# Substitutions in a minibinder against RP828

The target is the putative adhesin RP828 from Rickettsia prowazekii.

Target sequence: ECIDNEWYLRADAGVAMFNKEQDKATGVKLKSNKAIPIDLGIGYYISENVRADLTLGTTIGGKLKKYGAATNTHFTGTNVSVSHKPTVTRLLINGYVDLTSFDMFDVFVGGGVGPALVKEKISGVSGLASNTKNKTNVSYKLIFGTSAQIADGVKVELAYSWINDGKTKTHNVMYKGASVQTGGMRYQSHNLTVGVRFGI

Starting binder: GNPNLSPRERRRESDRERMLRPDAAEALVRMLAGFLHQVLADVAAQTDDEEALAEIVAIGEGVDFLTDILLRKRDARRAQ

All structures here are computed, and every binding effect is predicted rather than measured.

## Arg11→Trp + Leu66→Ile

Binder Arg11, in helix 1, rests against target Tyr45 and Glu48, while Leu66, in helix 3, meets target Phe198. What follows from substituting tryptophan and isoleucine?

Prediction: Expected affinity is about the same, so the starting binder remains the template, the best design so far. Trp11 keeps both neighbors and hydrogen-bonds to the Glu48 backbone, whereas Ile66 only grazes target Val196. A gain and a loss may cancel.

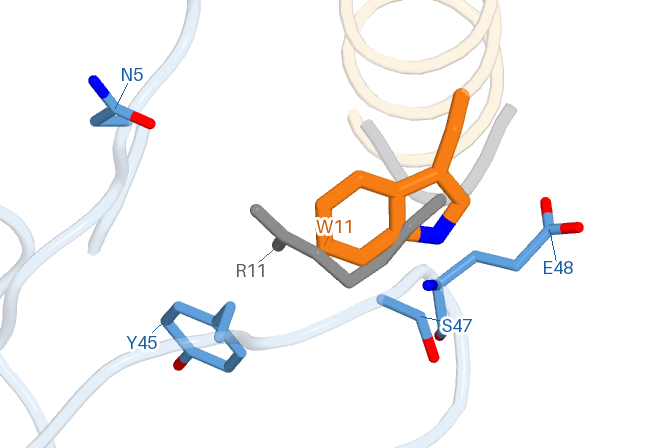
Arg11→Trp near target Tyr45 and Glu48, with the old side chain gray, the new one orange and target residues blue. Each close-up shows one of several predicted models, with close polar atoms joined by dashes; only those that persist from model to model count as bonds in the text.

## Arg12→Gln + Leu32→Met + Phe35→Tyr

Arg12, in helix 1, forms salt bridges with target Asp4 and Glu6. In helix 2, Leu32 touches target Val156 and Val194, and Phe35 touches target Leu192 and Val194. How does replacing all three fare?

Prediction: This design is predicted to bind slightly better and becomes the template. Gln12 loses the salt bridges, Met32 additionally reaches target Gly195, and Tyr35 hydrogen-bonds to the target backbone at Val15 and Leu192. A closer fit along helix 2 may outweigh the lost charge pairing.

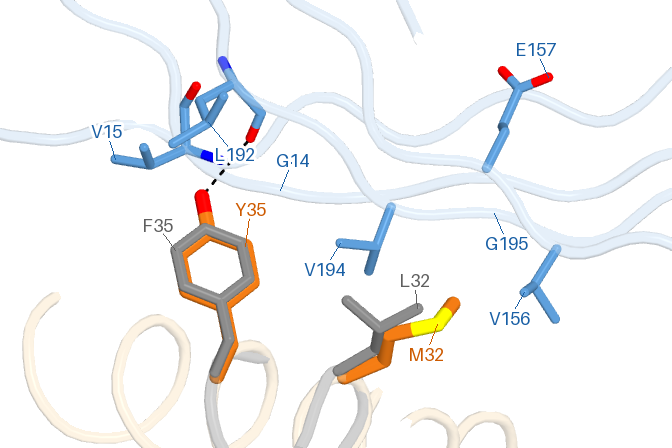
Phe35→Tyr + Leu32→Met beside target Val15, Val156, Leu192, Val194 and Gly195.

## Ala52→Val

Ala52, in helix 3, has no lasting contact with the target. What does valine do here?

Prediction: Valine is expected to enhance affinity and is carried forward. It touches target Gly61, probably spanning a gap that alanine's methyl group cannot.

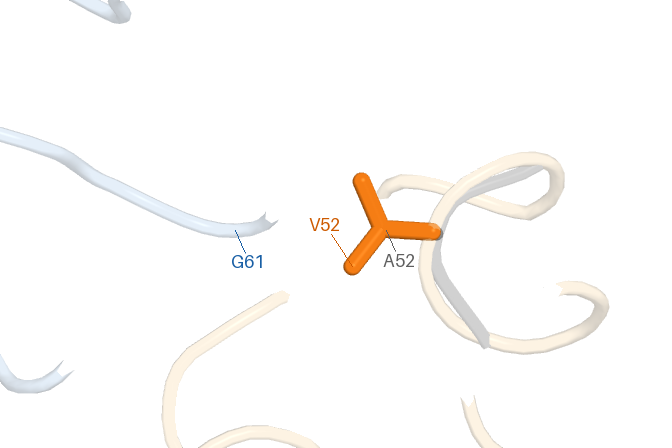
Ala52→Val beside target Gly61.

## Val43→Ser

Val43, in helix 2, lies against target Lys34, Ala35 and Ile36. How does a small, polar serine compare?

Prediction: Modeled binding hardly changes, and the template keeps valine. Ser43 retains only Ile36, suggesting that the wider packing is dispensable.

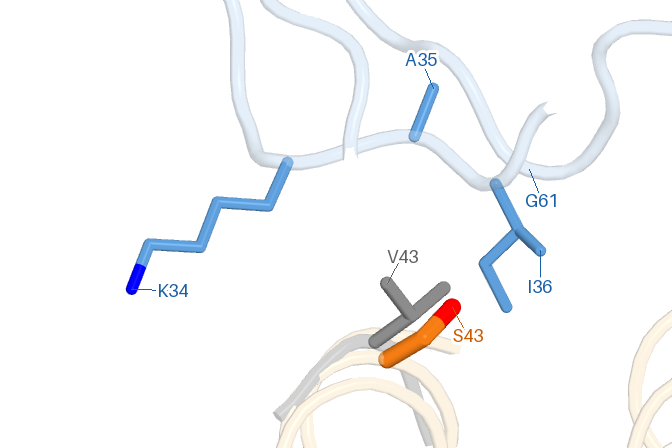
Val43→Ser near target Lys34, Ala35 and Ile36.

## Gln12→Arg + Tyr35→Phe

Gln12 brushes target Asp4, Asn5 and Glu6, while Tyr35 hydrogen-bonds to the target backbone. What happens when both revert?

Prediction: The design is predicted to bind about equally well, leaving the template unchanged. Arg12 pairs with target Glu6, and Phe35 contacts target Gly14, Val15, Leu192 and Val194. Either aromatic ring seems adequate, which indirectly points to Met32 for the earlier slight gain.

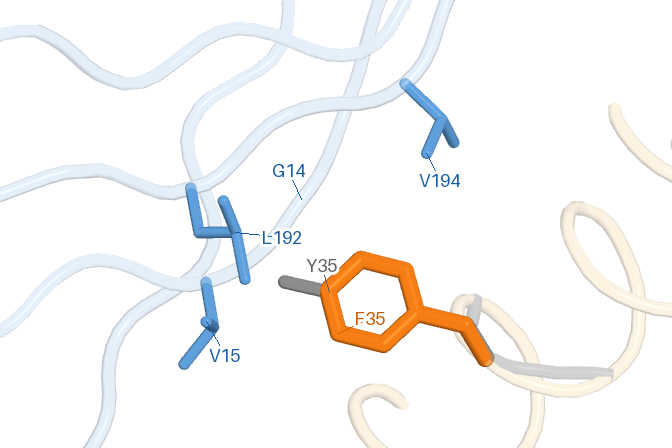
Tyr35→Phe among target Gly14, Val15, Leu192 and Val194.

## Arg11→Tyr + Leu20→Val + Leu40→Tyr

In the template, Arg11 forms a salt bridge with target Glu6. Loop residue Leu20 touches target Met104 and Ala148, and Leu40, in helix 2, meets target Ile36. What is the combined effect of replacing them?

Prediction: This is a far poorer predicted binder and is set aside. Tyr11 trades the salt bridge for hydrogen bonds to target Tyr45 and Lys155. Val20 shifts from Ala148 to target Ile150, and Tyr40 stays on Ile36. Lost charge or altered loop packing could be responsible, but no substitution is isolated.

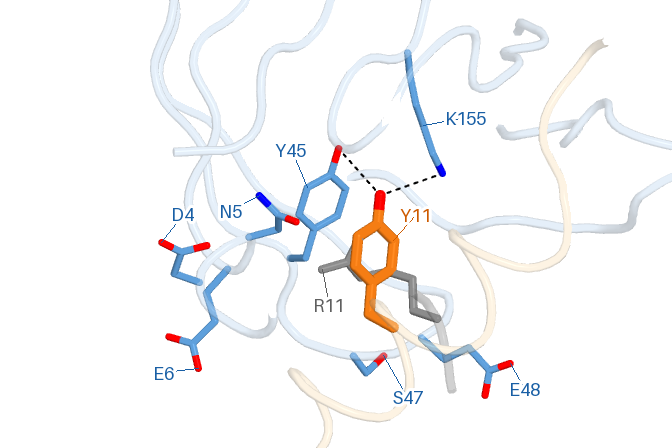
Arg11→Tyr near target Glu6, Tyr45, Glu48 and Lys155.

## Ile59→Phe

Ile59, in helix 3, sits against target Ile38. How does an aromatic ring fare there?

Prediction: Phenylalanine is expected to reduce affinity, so isoleucine stays. The ring additionally reaches target Ala13 and Ile36, yet binder Arg8, Arg10 and Arg18 lose salt bridges. Its bulk may shift how the binder sits.

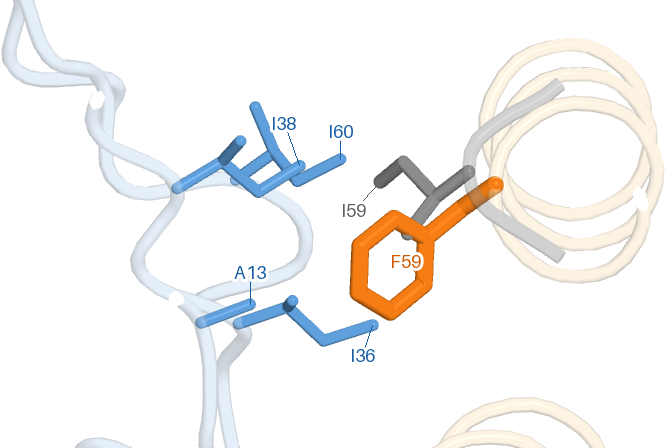
Ile59→Phe beside target Ala13, Ile36 and Ile38.

## Asp15→Tyr

Asp15, in helix 1, touches target Gln149 and pairs with target Lys155, but lies near the like-charged target Asp106. What does an uncharged tyrosine bring?

Prediction: The design is predicted to bind far worse and is dropped. It has no reliable placement on the target, so its contacts are uncertain. Losing the salt bridge while adding a large ring is a plausible cause.

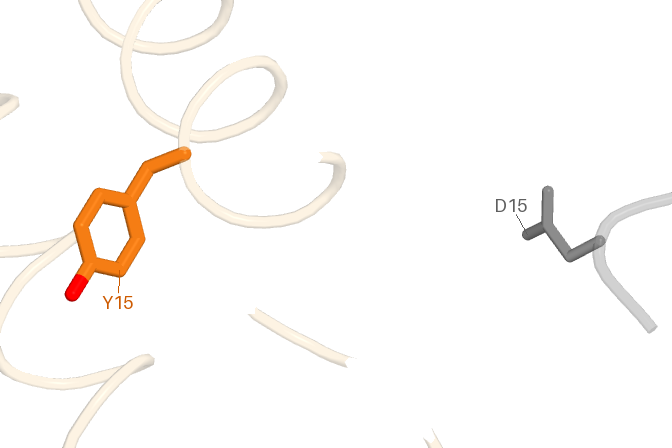
Asp15→Tyr, with the old binder superimposed on the new pose.

## Arg18→Lys

Arg18, in helix 1, leans on target Met104 and forms a salt bridge with target Asp106. How does lysine compare?

Prediction: Expected affinity holds steady, and arginine remains in the template. Lys18 preserves both interactions, suggesting that either long, positive side chain serves.

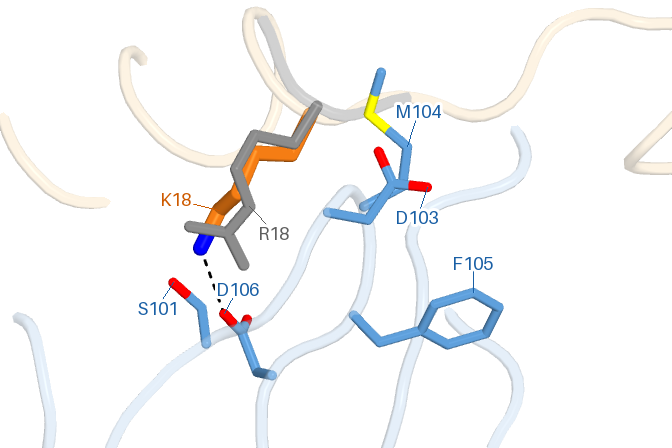
Arg18→Lys near target Met104 and Asp106.

## Met32→Leu + Val43→Thr + Glu61→Lys

Met32 contacts target Val156, Val194 and Gly195, and Val43 covers target Lys34 through Ile36. Binder Glu61, in helix 3, has no stable target partner. What results from changing all three?

Prediction: Together they are expected to reduce affinity greatly, and none is kept. Leu32 loses Gly195, Thr43 holds only Ile36, and Lys61 finds no partner. Binder Tyr35 also loses target Gly14 and Val15, so helix 2 may be seated less well, though these contacts hardly explain so large a drop.

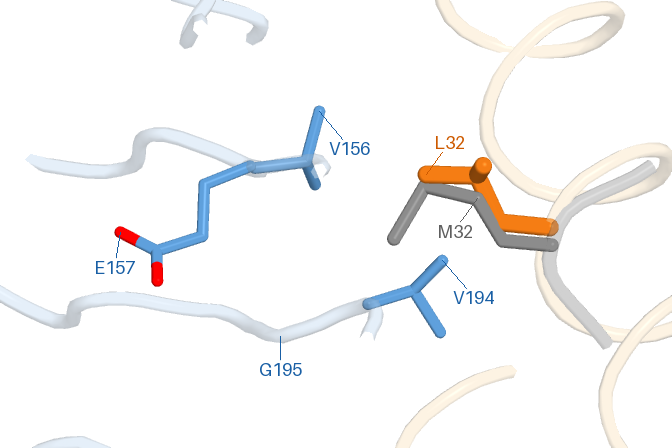
Met32→Leu beside target Val156, Val194 and Gly195.

## Arg77→Ile

Arg77, in helix 3, hydrogen-bonds to the backbone of target Ile150 and touches target Ala151. What does isoleucine change?

Prediction: It gives a comparable predicted binder, and the template stands. Ile77 keeps only Ala151, so the hydrogen bond appears to contribute little.

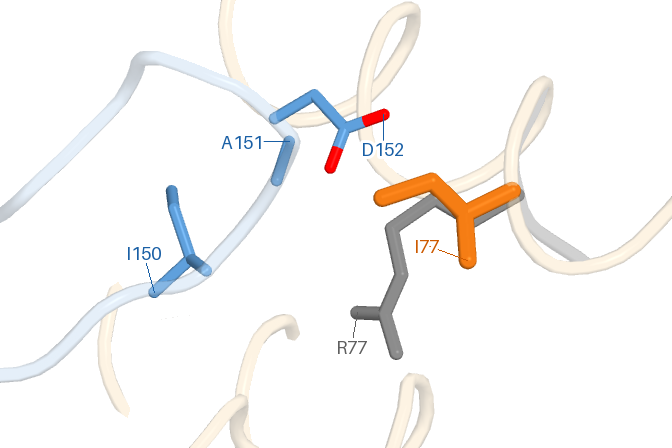
Arg77→Ile near target Ile150, Ala151 and Asp152.

## Arg11→Glu + Leu70→Val + Arg77→Tyr

Arg11 pairs with target Glu6. In helix 3, Leu70 nestles among target Ile150, Val196 and Phe198, and Arg77 meets target Ile150 and Ala151. Where do these substitutions lead?

Prediction: The design is predicted to bind worse and is not adopted. Glu11 pairs with target Lys155 but approaches the negative target Asp98. Val70 loses Val196, and Tyr77 makes no lasting contact. Repulsion and thinner packing may both contribute.

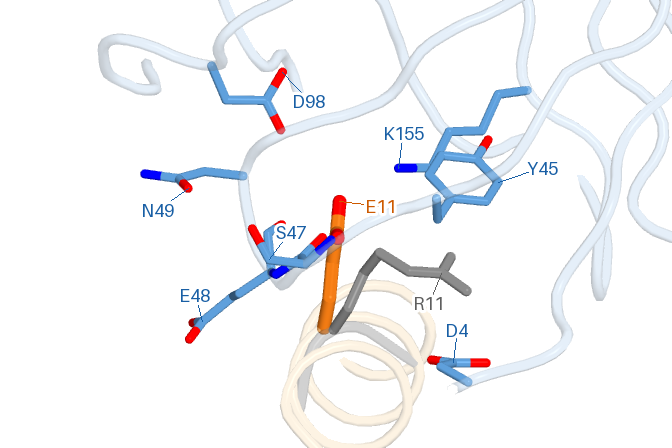
Arg11→Glu near target Glu48, Asp98 and Lys155.

## Ser14→Arg + Arg74→Ile

Neither Ser14, in helix 1, nor Arg74, in helix 3, consistently touches the target. What comes of substituting arginine and isoleucine?

Prediction: This better predicted binder becomes the template. Arg14 forms a salt bridge with target Asp98 and hydrogen-bonds to target Asn49 and the Glu48 backbone, despite the positive target Lys155 nearby. Ile74 merely skims target Ile150. The new polar network is a plausible reason, although neither substitution is tested alone.

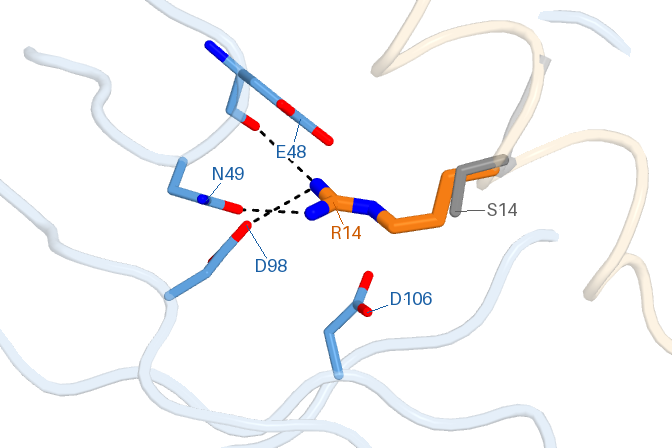
Ser14→Arg beside target Glu48, Asn49 and Asp98.

## Arg18→Tyr + Tyr35→Ile

Arg18 engages target Ser101, Met104 and Asp106. Tyr35 lies over target Gly14 and Val194 while hydrogen-bonding to the nearby backbone. How do tyrosine and isoleucine fare in their places?

Prediction: The pair is expected to reduce affinity and is discarded. Tyr18 keeps only Met104, and Ile35 has no persistent contact. The missing charge, the shorter reach at position 35, or both probably account for this.

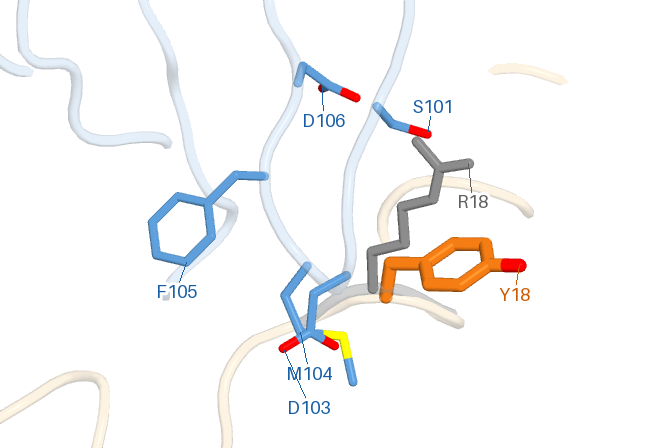
Arg18→Tyr near target Ser101, Met104 and Asp106.

## Arg12→Gln + Ser14→Arg + Leu32→Met + Phe35→Tyr + Ala52→Val + Arg74→Ile

The best design overall carries these substitutions and is predicted to bind far better than the starting binder, with a confidently modeled interface.

Final sequence: GNPNLSPRERRQERDRERMLRPDAAEALVRMMAGYLHQVLADVAAQTDDEEVLAEIVAIGEGVDFLTDILLRKIDARRAQ

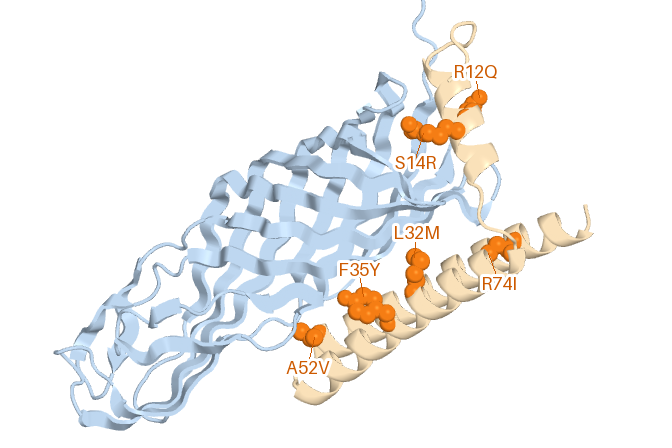
The final complex, with the target pale blue, the binder pale orange and side chains that differ from the start as orange spheres.

## What this target wants

On binder helix 1, the predictions favor complementary charges: aspartate at 15 facing target Lys155, arginine or lysine at 18 facing target Asp106, and probably arginine at 14 facing target Asp98.

Against the target's largely nonpolar strands, they favor well-fitted hydrophobic side chains, with valine at binder position 52 and isoleucine at 59. Combined substitutions also suggest methionine at 32, an aromatic ring at 35, and leucines at 20 and 70. Positions 12, 43 and 77 appear more tolerant.

The predictions argue against bulky rings at 15 and 59 and, less certainly, against a negative charge at 11, losing the charge at 18, or shortening the side chains at 20, 32, 35 and 70.